# Fitting a nanobody to a VOC family protein

This site on a VOC family protein from Actinomycetota posed a mixed chemical problem. Aspartates that need polar partners shared it with methionine, tryptophan and proline-rich loops, so a nanobody had to cover nonpolar surface without stranding charge. All structures and binding outcomes described here came from computation, not from experiment.

Target sequence: MTQTATPNPVTWFEIHSADPDRTKAFYGSVFGWTFDDSMPGYSMIDLGDGAPIGGGIAHNDNQYPNDAVFLVQVPDVAAALAAVTEHGGSVVAEQQQTPIGLTFGYAANPDGSVFGVWCPPAE

Starting nanobody: QVQLVESGGGLVQVGGSLRLSCVVSGSVFNILAMGWYRQAPGKRREMVADIGSSGRTEYAGSVKGRFTISRDNAKKTSYLQMNNVKPEDTGVYYCRLFSRKVYWGQGTQVTVSS

Predicted starting complex, target first:
Amino acid sequence: MTQTATPNPVTWFEIHSADPDRTKAFYGSVFGWTFDDSMPGYSMIDLGDGAPIGGGIAHNDNQYPNDAVFLVQVPDVAAALAAVTEHGGSVVAEQQQTPIGLTFGYAANPDGSVFGVWCPPAE
Amino acid sequence: QVQLVESGGGLVQVGGSLRLSCVVSGSVFNILAMGWYRQAPGKRREMVADIGSSGRTEYAGSVKGRFTISRDNAKKTSYLQMNNVKPEDTGVYYCRLFSRKVYWGQGTQVTVSS
């Protein structure tokens, strides 16, 4: 841990589902969540203006498990994934970049638990 | 309370130009992107343009080369410059803010007339 005086925070989570409509209905019914579907294939969760964390629901493409993962906000996704490997984890998906410059990737800890890392668009 | 207020809509002739503005009021942290969507009557809302906090942009194919999105971080404002407008550009234009959730403005009407 060579960053600042504070740890890299968890600021996002994702739910990966083979049936996003059913998943949204469930969380909406149980916890009152509402959703924005303006992005194809990704539902943004509305947790309120003051929520310390954001989240989304994505189709798992029937190739990945239904799961729920946290994402750690890091200054450099590629560097974080390299550090994961150095410390006994593995890379599940290498860095990807959205058209607006947001970057993300997925990893597993040494026990195989999957999580993500992400970085806001660089200035 | 976060609010997005669009302005600059109205009537414009085919081939003309119009500039839309969206001002964000209230405290919003970690703005990742600002964007513009539009909706014609009877159609679903579609993406027009997005601009990330880095300045990187994305455009719908139907507007690429004619529309330009920009942002002014000090004023918490995004702009959509619409040039060489076509009848199919008619619709309600919504400002969209991507942060820890998605925020929408109330919309501003753009009507392209011949």

Numbering is sequential along each chain, not by an antibody scheme. In the starting model, the binder's CDR3 met target M44, D46 and D49, while its CDR1 and CDR2 faced the loops around target I100 and P121. Its framework reached target D36 and S38. Each mutant was compared with the parent, meaning the best design at that point.

## 1. Positions 96 and 103

Replacing R to M at position 96 and Y to H at position 103 was predicted to be very harmful. In the parent's CDR3, R96 hydrogen-bonded to target S38, and Y103 to target D49. The mutant could not be placed reliably. Methionine lacks arginine's donors and histidine has less reach than tyrosine, so either replacement could have been responsible.

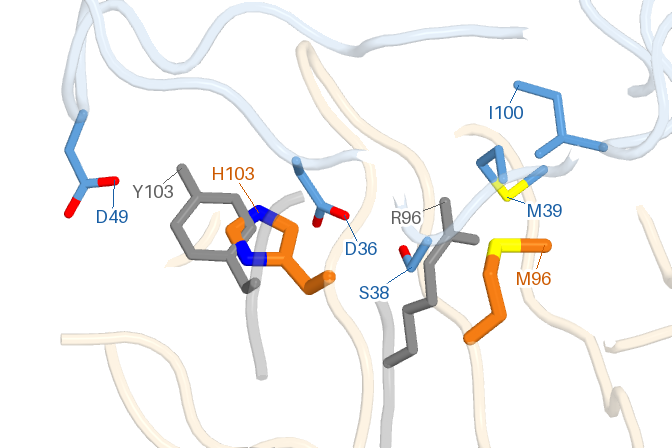
R to M at position 96 and Y to H at position 103, with old side chains gray, new ones orange, and target residues including S38 and D49 blue. Here and below, any dashes link polar atoms that lie close in one sampled model; a bond that most other predictions lack is treated as absent in the text.

## 2. Positions 50 and 101

With D to E at position 50 and K to R at position 101, computed binding was essentially unchanged. In CDR2, the longer E50 rested against target I100, which D50 had only grazed. In CDR3, R101 kept lysine's salt bridges to target D46 and D49, suggesting that either positive side chain suited this acidic pair. The parent was retained.

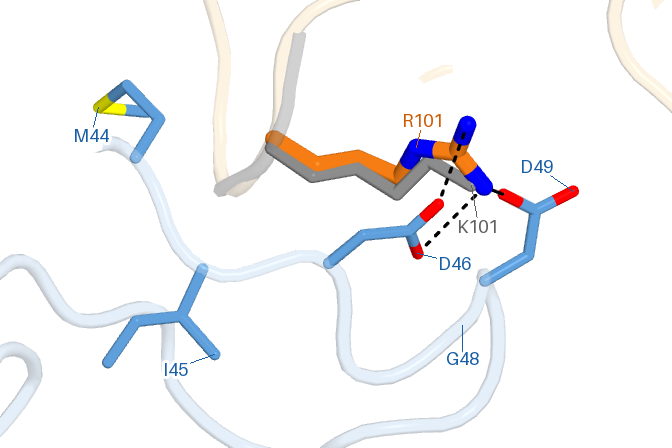
K to R at position 101, beside target D46, G48 and D49.

## 3. Positions 32 and 100

The mutant carrying L to Y at position 32 and R to L at position 100 ranked far worse. The parent's L32, in CDR1, lay against target W118 and P120, while its R100, in CDR3, touched target P52 and I53 and hydrogen-bonded to the P52 backbone. No dependable pose emerged. Crowding by tyrosine and loss of arginine's donors were both plausible causes.

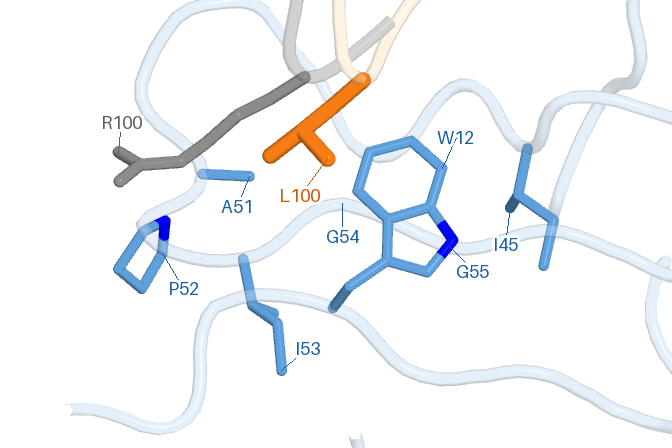
R to L at position 100, overlaid on the parent's pose near target A51, P52 and I53.

## 4. Positions 53 and 98

Computed binding went down with S to D at position 53 and F to Y at position 98. In CDR2, D53 touched target P121 but lost serine's hydrogen bond to its backbone. In CDR3, F98 had contacted target W12, M44 and L102, whereas Y98 kept only M44. A hydroxyl may have suited that nonpolar patch poorly, though its effect was not isolated.

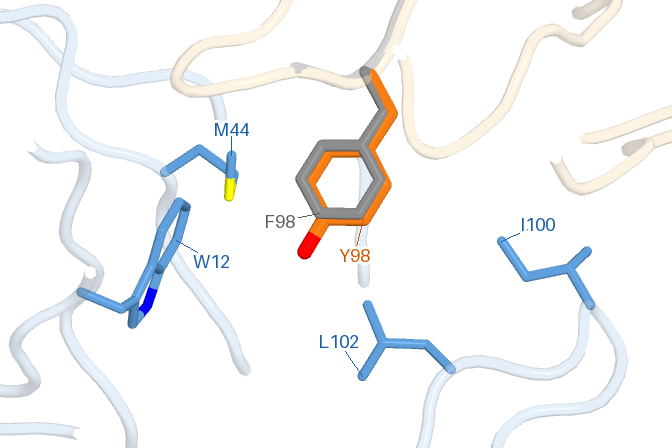
F to Y at position 98, with target W12, M44 and L102.

## 5. Positions 102 and 103

Together, V to H at position 102 and Y to T at position 103 were expected to hurt badly. The parent's V102 sat against target D36 and M44, and its Y103 bonded to target D49. The mutant's placement was uncertain. Threonine was probably too short to replace tyrosine, and histidine may have fitted poorly where compact valine had been.

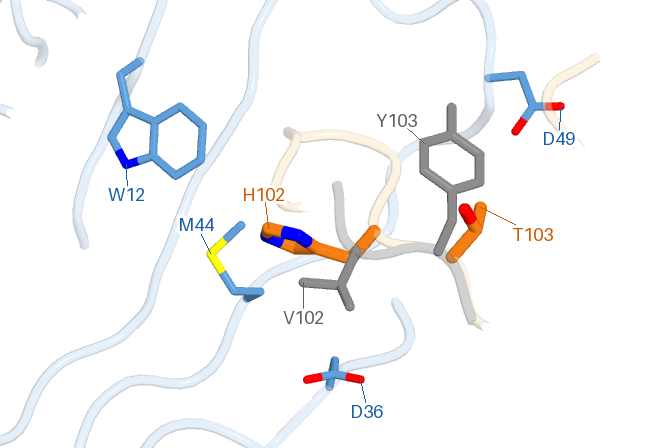
V to H at position 102 and Y to T at position 103, superimposed on the parent's pose by target D36, M44 and D49.

## 6. Positions 51 and 58

The CDR2 replacements I to L at position 51 and E to D at position 58 were predicted to be helpful. Binder I51 had brushed target I100, but L51 made no lasting contact. The shorter D58 stayed against target P99. Nearby, binder R56 exchanged its hydrogen bond to the target P99 backbone for one to Q97, so the benefit may have come indirectly, from a resettled loop. This mutant became the parent.

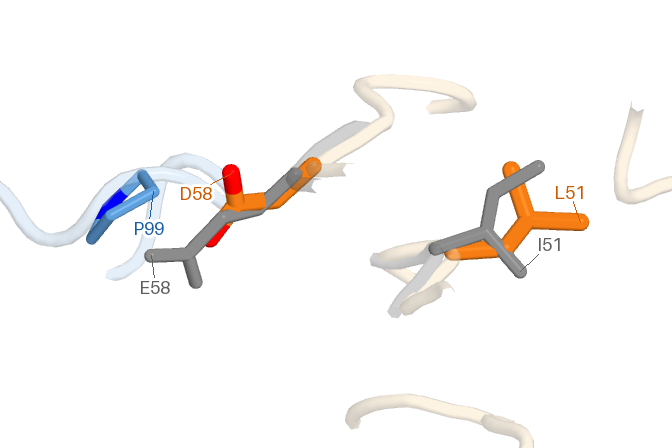
E to D at position 58 and I to L at position 51, with target P99.

## 7. Positions 56 and 58

Combining R to E at position 56 with D to S at position 58 gave a mutant that ranked worse. Binder E56 lay against target I100 and G101 but lacked arginine's hydrogen bond to Q97. Binder S58 only skimmed target P99, where aspartate had made fuller contact. Either loss could have accounted for the decline.

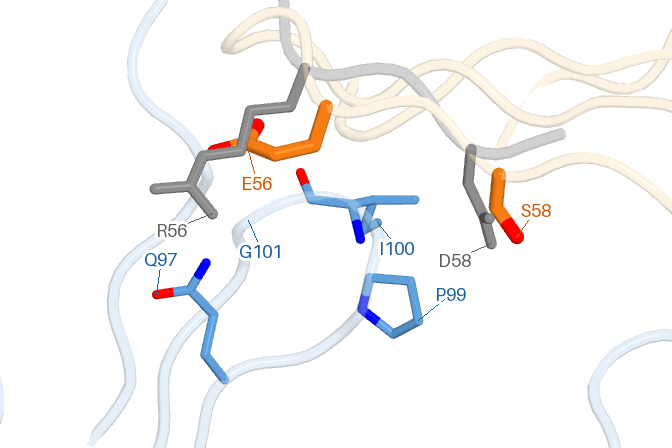
R to E at position 56 and D to S at position 58, near target Q97, P99, I100 and G101.

## 8. Positions 102 and 103

Computed binding fell sharply with V to A at position 102 and Y to H at position 103. The model gave no trustworthy arrangement of the complex. Alanine presumably offered less surface to target D36 and M44 than valine had, while histidine may have missed tyrosine's bond to target D49.

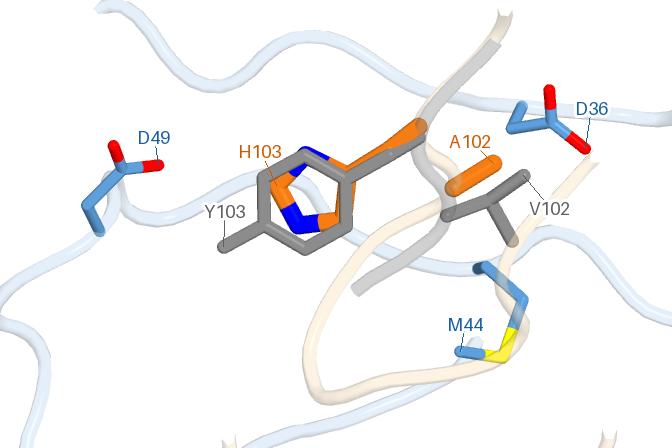
V to A at position 102 and Y to H at position 103, laid over the parent's pose with target D36, M44 and D49.

## 9. Positions 33 and 102

A to F at position 33, paired with V to Y at position 102, was predicted to be strongly harmful. In CDR1, F33 pressed on target I100, which alanine had scarcely reached, and binder Y102 retained valine's partners, target D36 and M44. Elsewhere, binder Y37, D50 and R56 lost their links to target S38, I100 and Q97, respectively. The larger rings may have propped the surfaces apart.

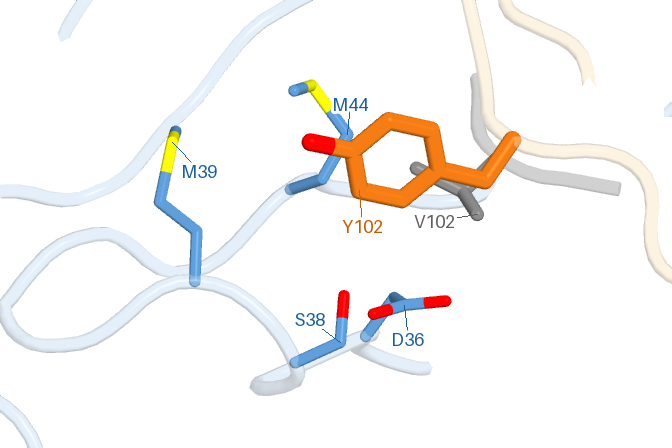
V to Y at position 102, among target D36, S38, M39 and M44.

## 10. Positions 32 and 50

The design ranked far worse after L to E at position 32 and D to I at position 50. In the parent, L32 covered target W118, P120 and P121, and D50 leaned on target I100. The mutant's contacts could not be read with confidence. Burying a carboxylate against those rings would probably be costly, but the branched isoleucine may also have contributed.

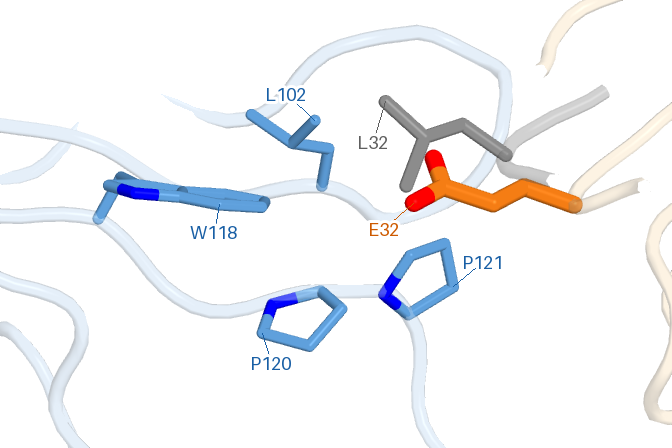
L to E at position 32, with target W118, P120 and P121.

## 11. Position 33

On its own, A to L at position 33 was expected to hurt. Leucine made fuller contact with target I100, and binder S54 gained a hydrogen bond to that residue's backbone. In exchange, binder L32 lost target P120, D50 lost target I100, and R56 lost its bond to target Q97. As with phenylalanine, added bulk here seemed to displace neighbouring contacts.

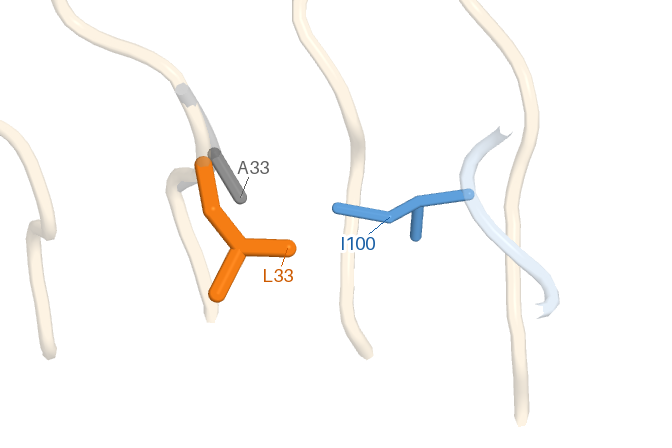
A to L at position 33, next to target I100.

## 12. Positions 33 and 54

When A to L at position 33 came with S to P at position 54, computed binding went down. Binder P54 met target E123, giving up serine's contacts with P121 and A122, including a backbone hydrogen bond. Binder S53 gained bonds to the backbones of target I100 and A122. However, binder D50 and R56 suffered the same losses as with L33 alone, and Y103 no longer rested on target D49. The new bonds apparently did not compensate.

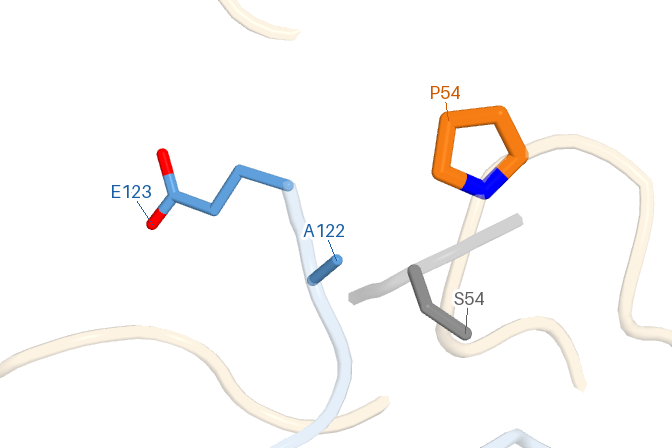
S to P at position 54 near target A122 and E123, with the parent laid onto the mutant's pose.

## 13. Positions 58 and 99

The pair D to N at position 58 and S to D at position 99 ranked worse. Binder N58 still met target P99, while D99 in CDR3 lost serine's faint contacts with target W12 and M44. These small differences did not clearly explain the result.

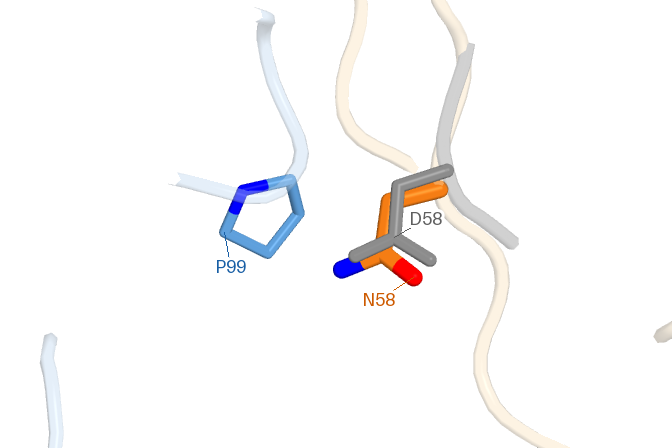
D to N at position 58, beside target P99.

## 14. Positions 98 and 100

Computed binding went up with F to M at position 98 and R to K at position 100. Binder M98 lay against target M44, as F98 did in this parent. Binder K100 preserved arginine's hydrogen bond to the backbone of target A51, but rested on I53 instead of P52. Flexible, unbranched chains may have fitted more comfortably, although neither replacement could be credited alone. Both were carried forward.

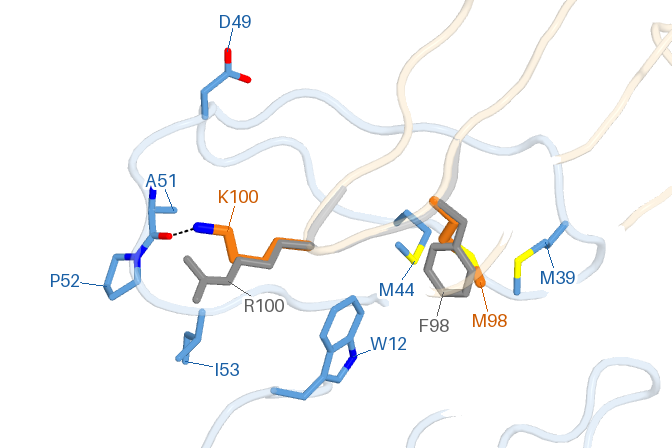
R to K at position 100 and F to M at position 98, with target M44, A51, P52 and I53.

## 15. Position 96

R to G at position 96 was predicted to be severely harmful. Glycine removed the side chain that had hydrogen-bonded to target S38, and no reliable binding geometry remained. It may also have loosened the base of CDR3. Along with the earlier methionine mutant, this suggested that the pose depended on arginine here.

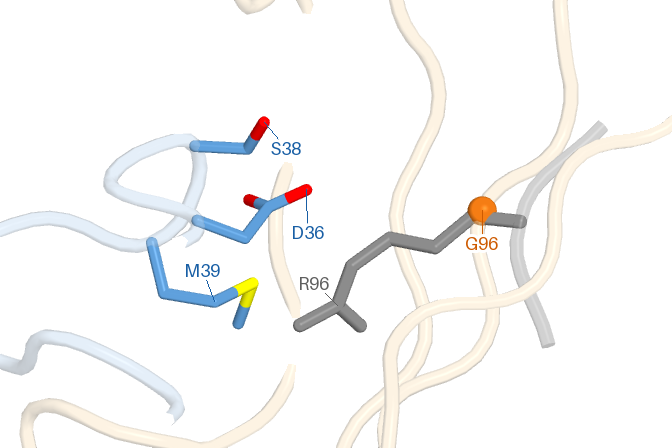
R to G at position 96, near target D36, S38 and M39.

## 16. Position 103

The mutant with Y to K at position 103 ranked worse. Tyrosine had both lain against target D49 and hydrogen-bonded to it, whereas lysine found no stable partner despite its complementary charge. The rigid ring probably held its donor in a way that a flexible chain could not.

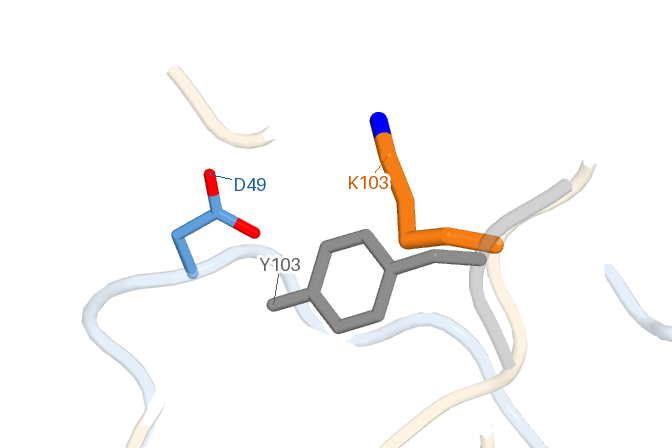
Y to K at position 103, with target D49.

## 17. Position 52

G to N at position 52, in CDR2, was expected to hurt. Glycine had hardly met target I100; asparagine bonded to its backbone and contacted both it and P121. Binder K101 also gained target G48. Yet binder D50 and R56 both lost target I100, and R56 lost its bond to target Q97. Making room for a side chain appeared to cost more than it returned.

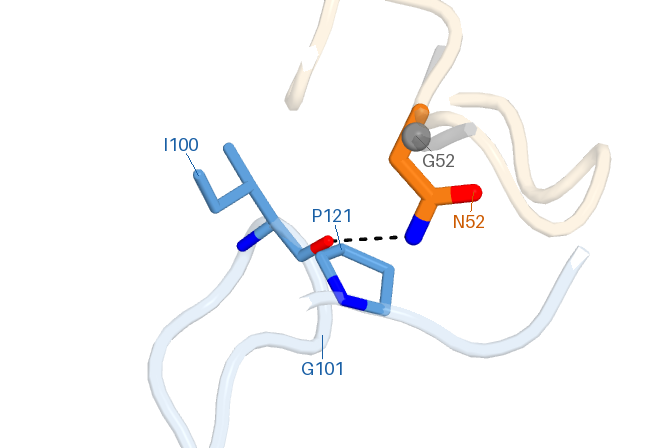
G to N at position 52, alongside target I100, G101 and P121.

## 18. Position 54

Computed binding dropped steeply with S to I at position 54. Isoleucine kept serine's contacts with target P121 and A122, but binder D50 parted from target I100, and binder R56 from target G101. A bulky, branched residue may have strained CDR2, although the contacts alone hardly explained so large a fall.

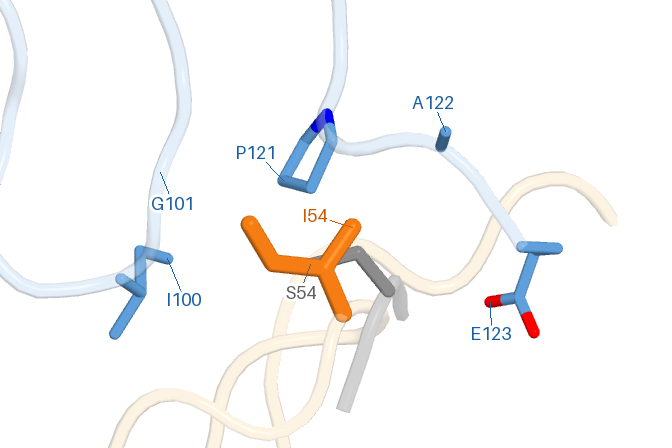
S to I at position 54, with target I100, G101, P121 and A122.

## 19. Position 54

S to G at position 54 was predicted to be helpful. Serine had sat against target P121 and A122, while glycine only brushed these and E123. Since direct contact became lighter, the gain may have reflected reduced crowding or greater backbone freedom, consistent with the poorer isoleucine and proline mutants. The replacement was kept.

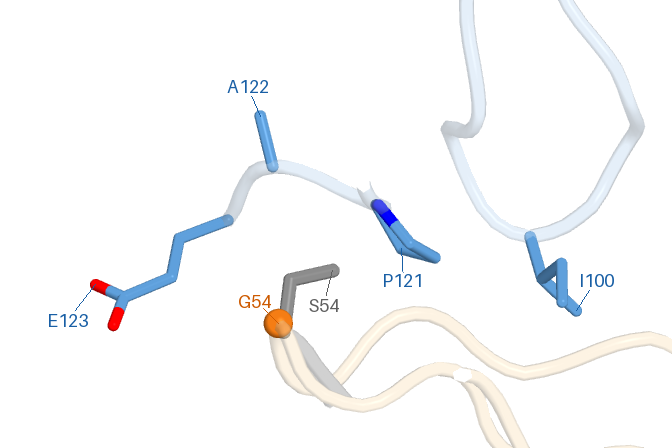
S to G at position 54, near target P121, A122 and E123.

## The final design and what the predictions favored

The best design ranked far better than the start and had a confidently predicted interface. It carried I to L at position 51, S to G at position 54, E to D at position 58, F to M at position 98 and R to K at position 100.

Final nanobody: QVQLVESGGGLVQVGGSLRLSCVVSGSVFNILAMGWYRQAPGKRREMVADLGSGGRTDYAGSVKGRFTISRDNAKKTSYLQMNNVKPEDTGVYYCRLMSKKVYWGQGTQVTVSS

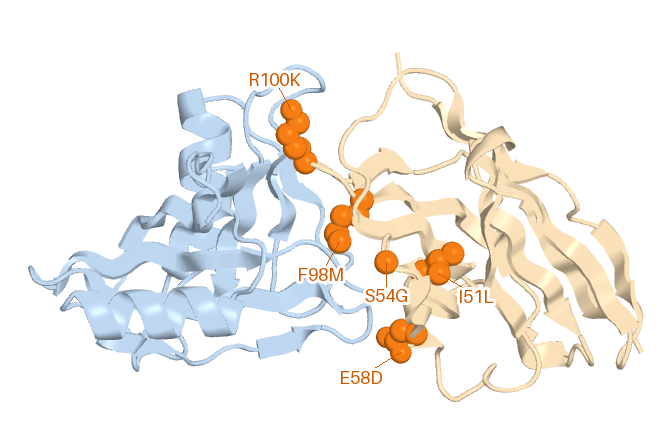
The whole final complex, with the target pale blue, the binder pale orange and side chains that differ from the start as orange spheres.

In CDR3, the predictions favored well-placed donors: R96 for target S38, K100 for the target A51 backbone, and Y103 for target D49. A positive side chain at binder position 101 paired with target D46 and D49, and the moderately sized, nonpolar M98 and V102 covered target M44. Framework Y37 and W104 met target S38, with W104 also bonding to target D36, but neither was varied.

Across the other loops, the favored binder had nonpolar L32 against target W118, P120 and P121, and R56 reaching target Q97. Its D50 and D58 rested on target I100 and P99, and its positions 33, 52 and 54 stayed small. The predictions argued against adding bulk at those small positions or giving up binder R96 or Y103. Near target I100, a new contact was a poor trade when it displaced existing ones.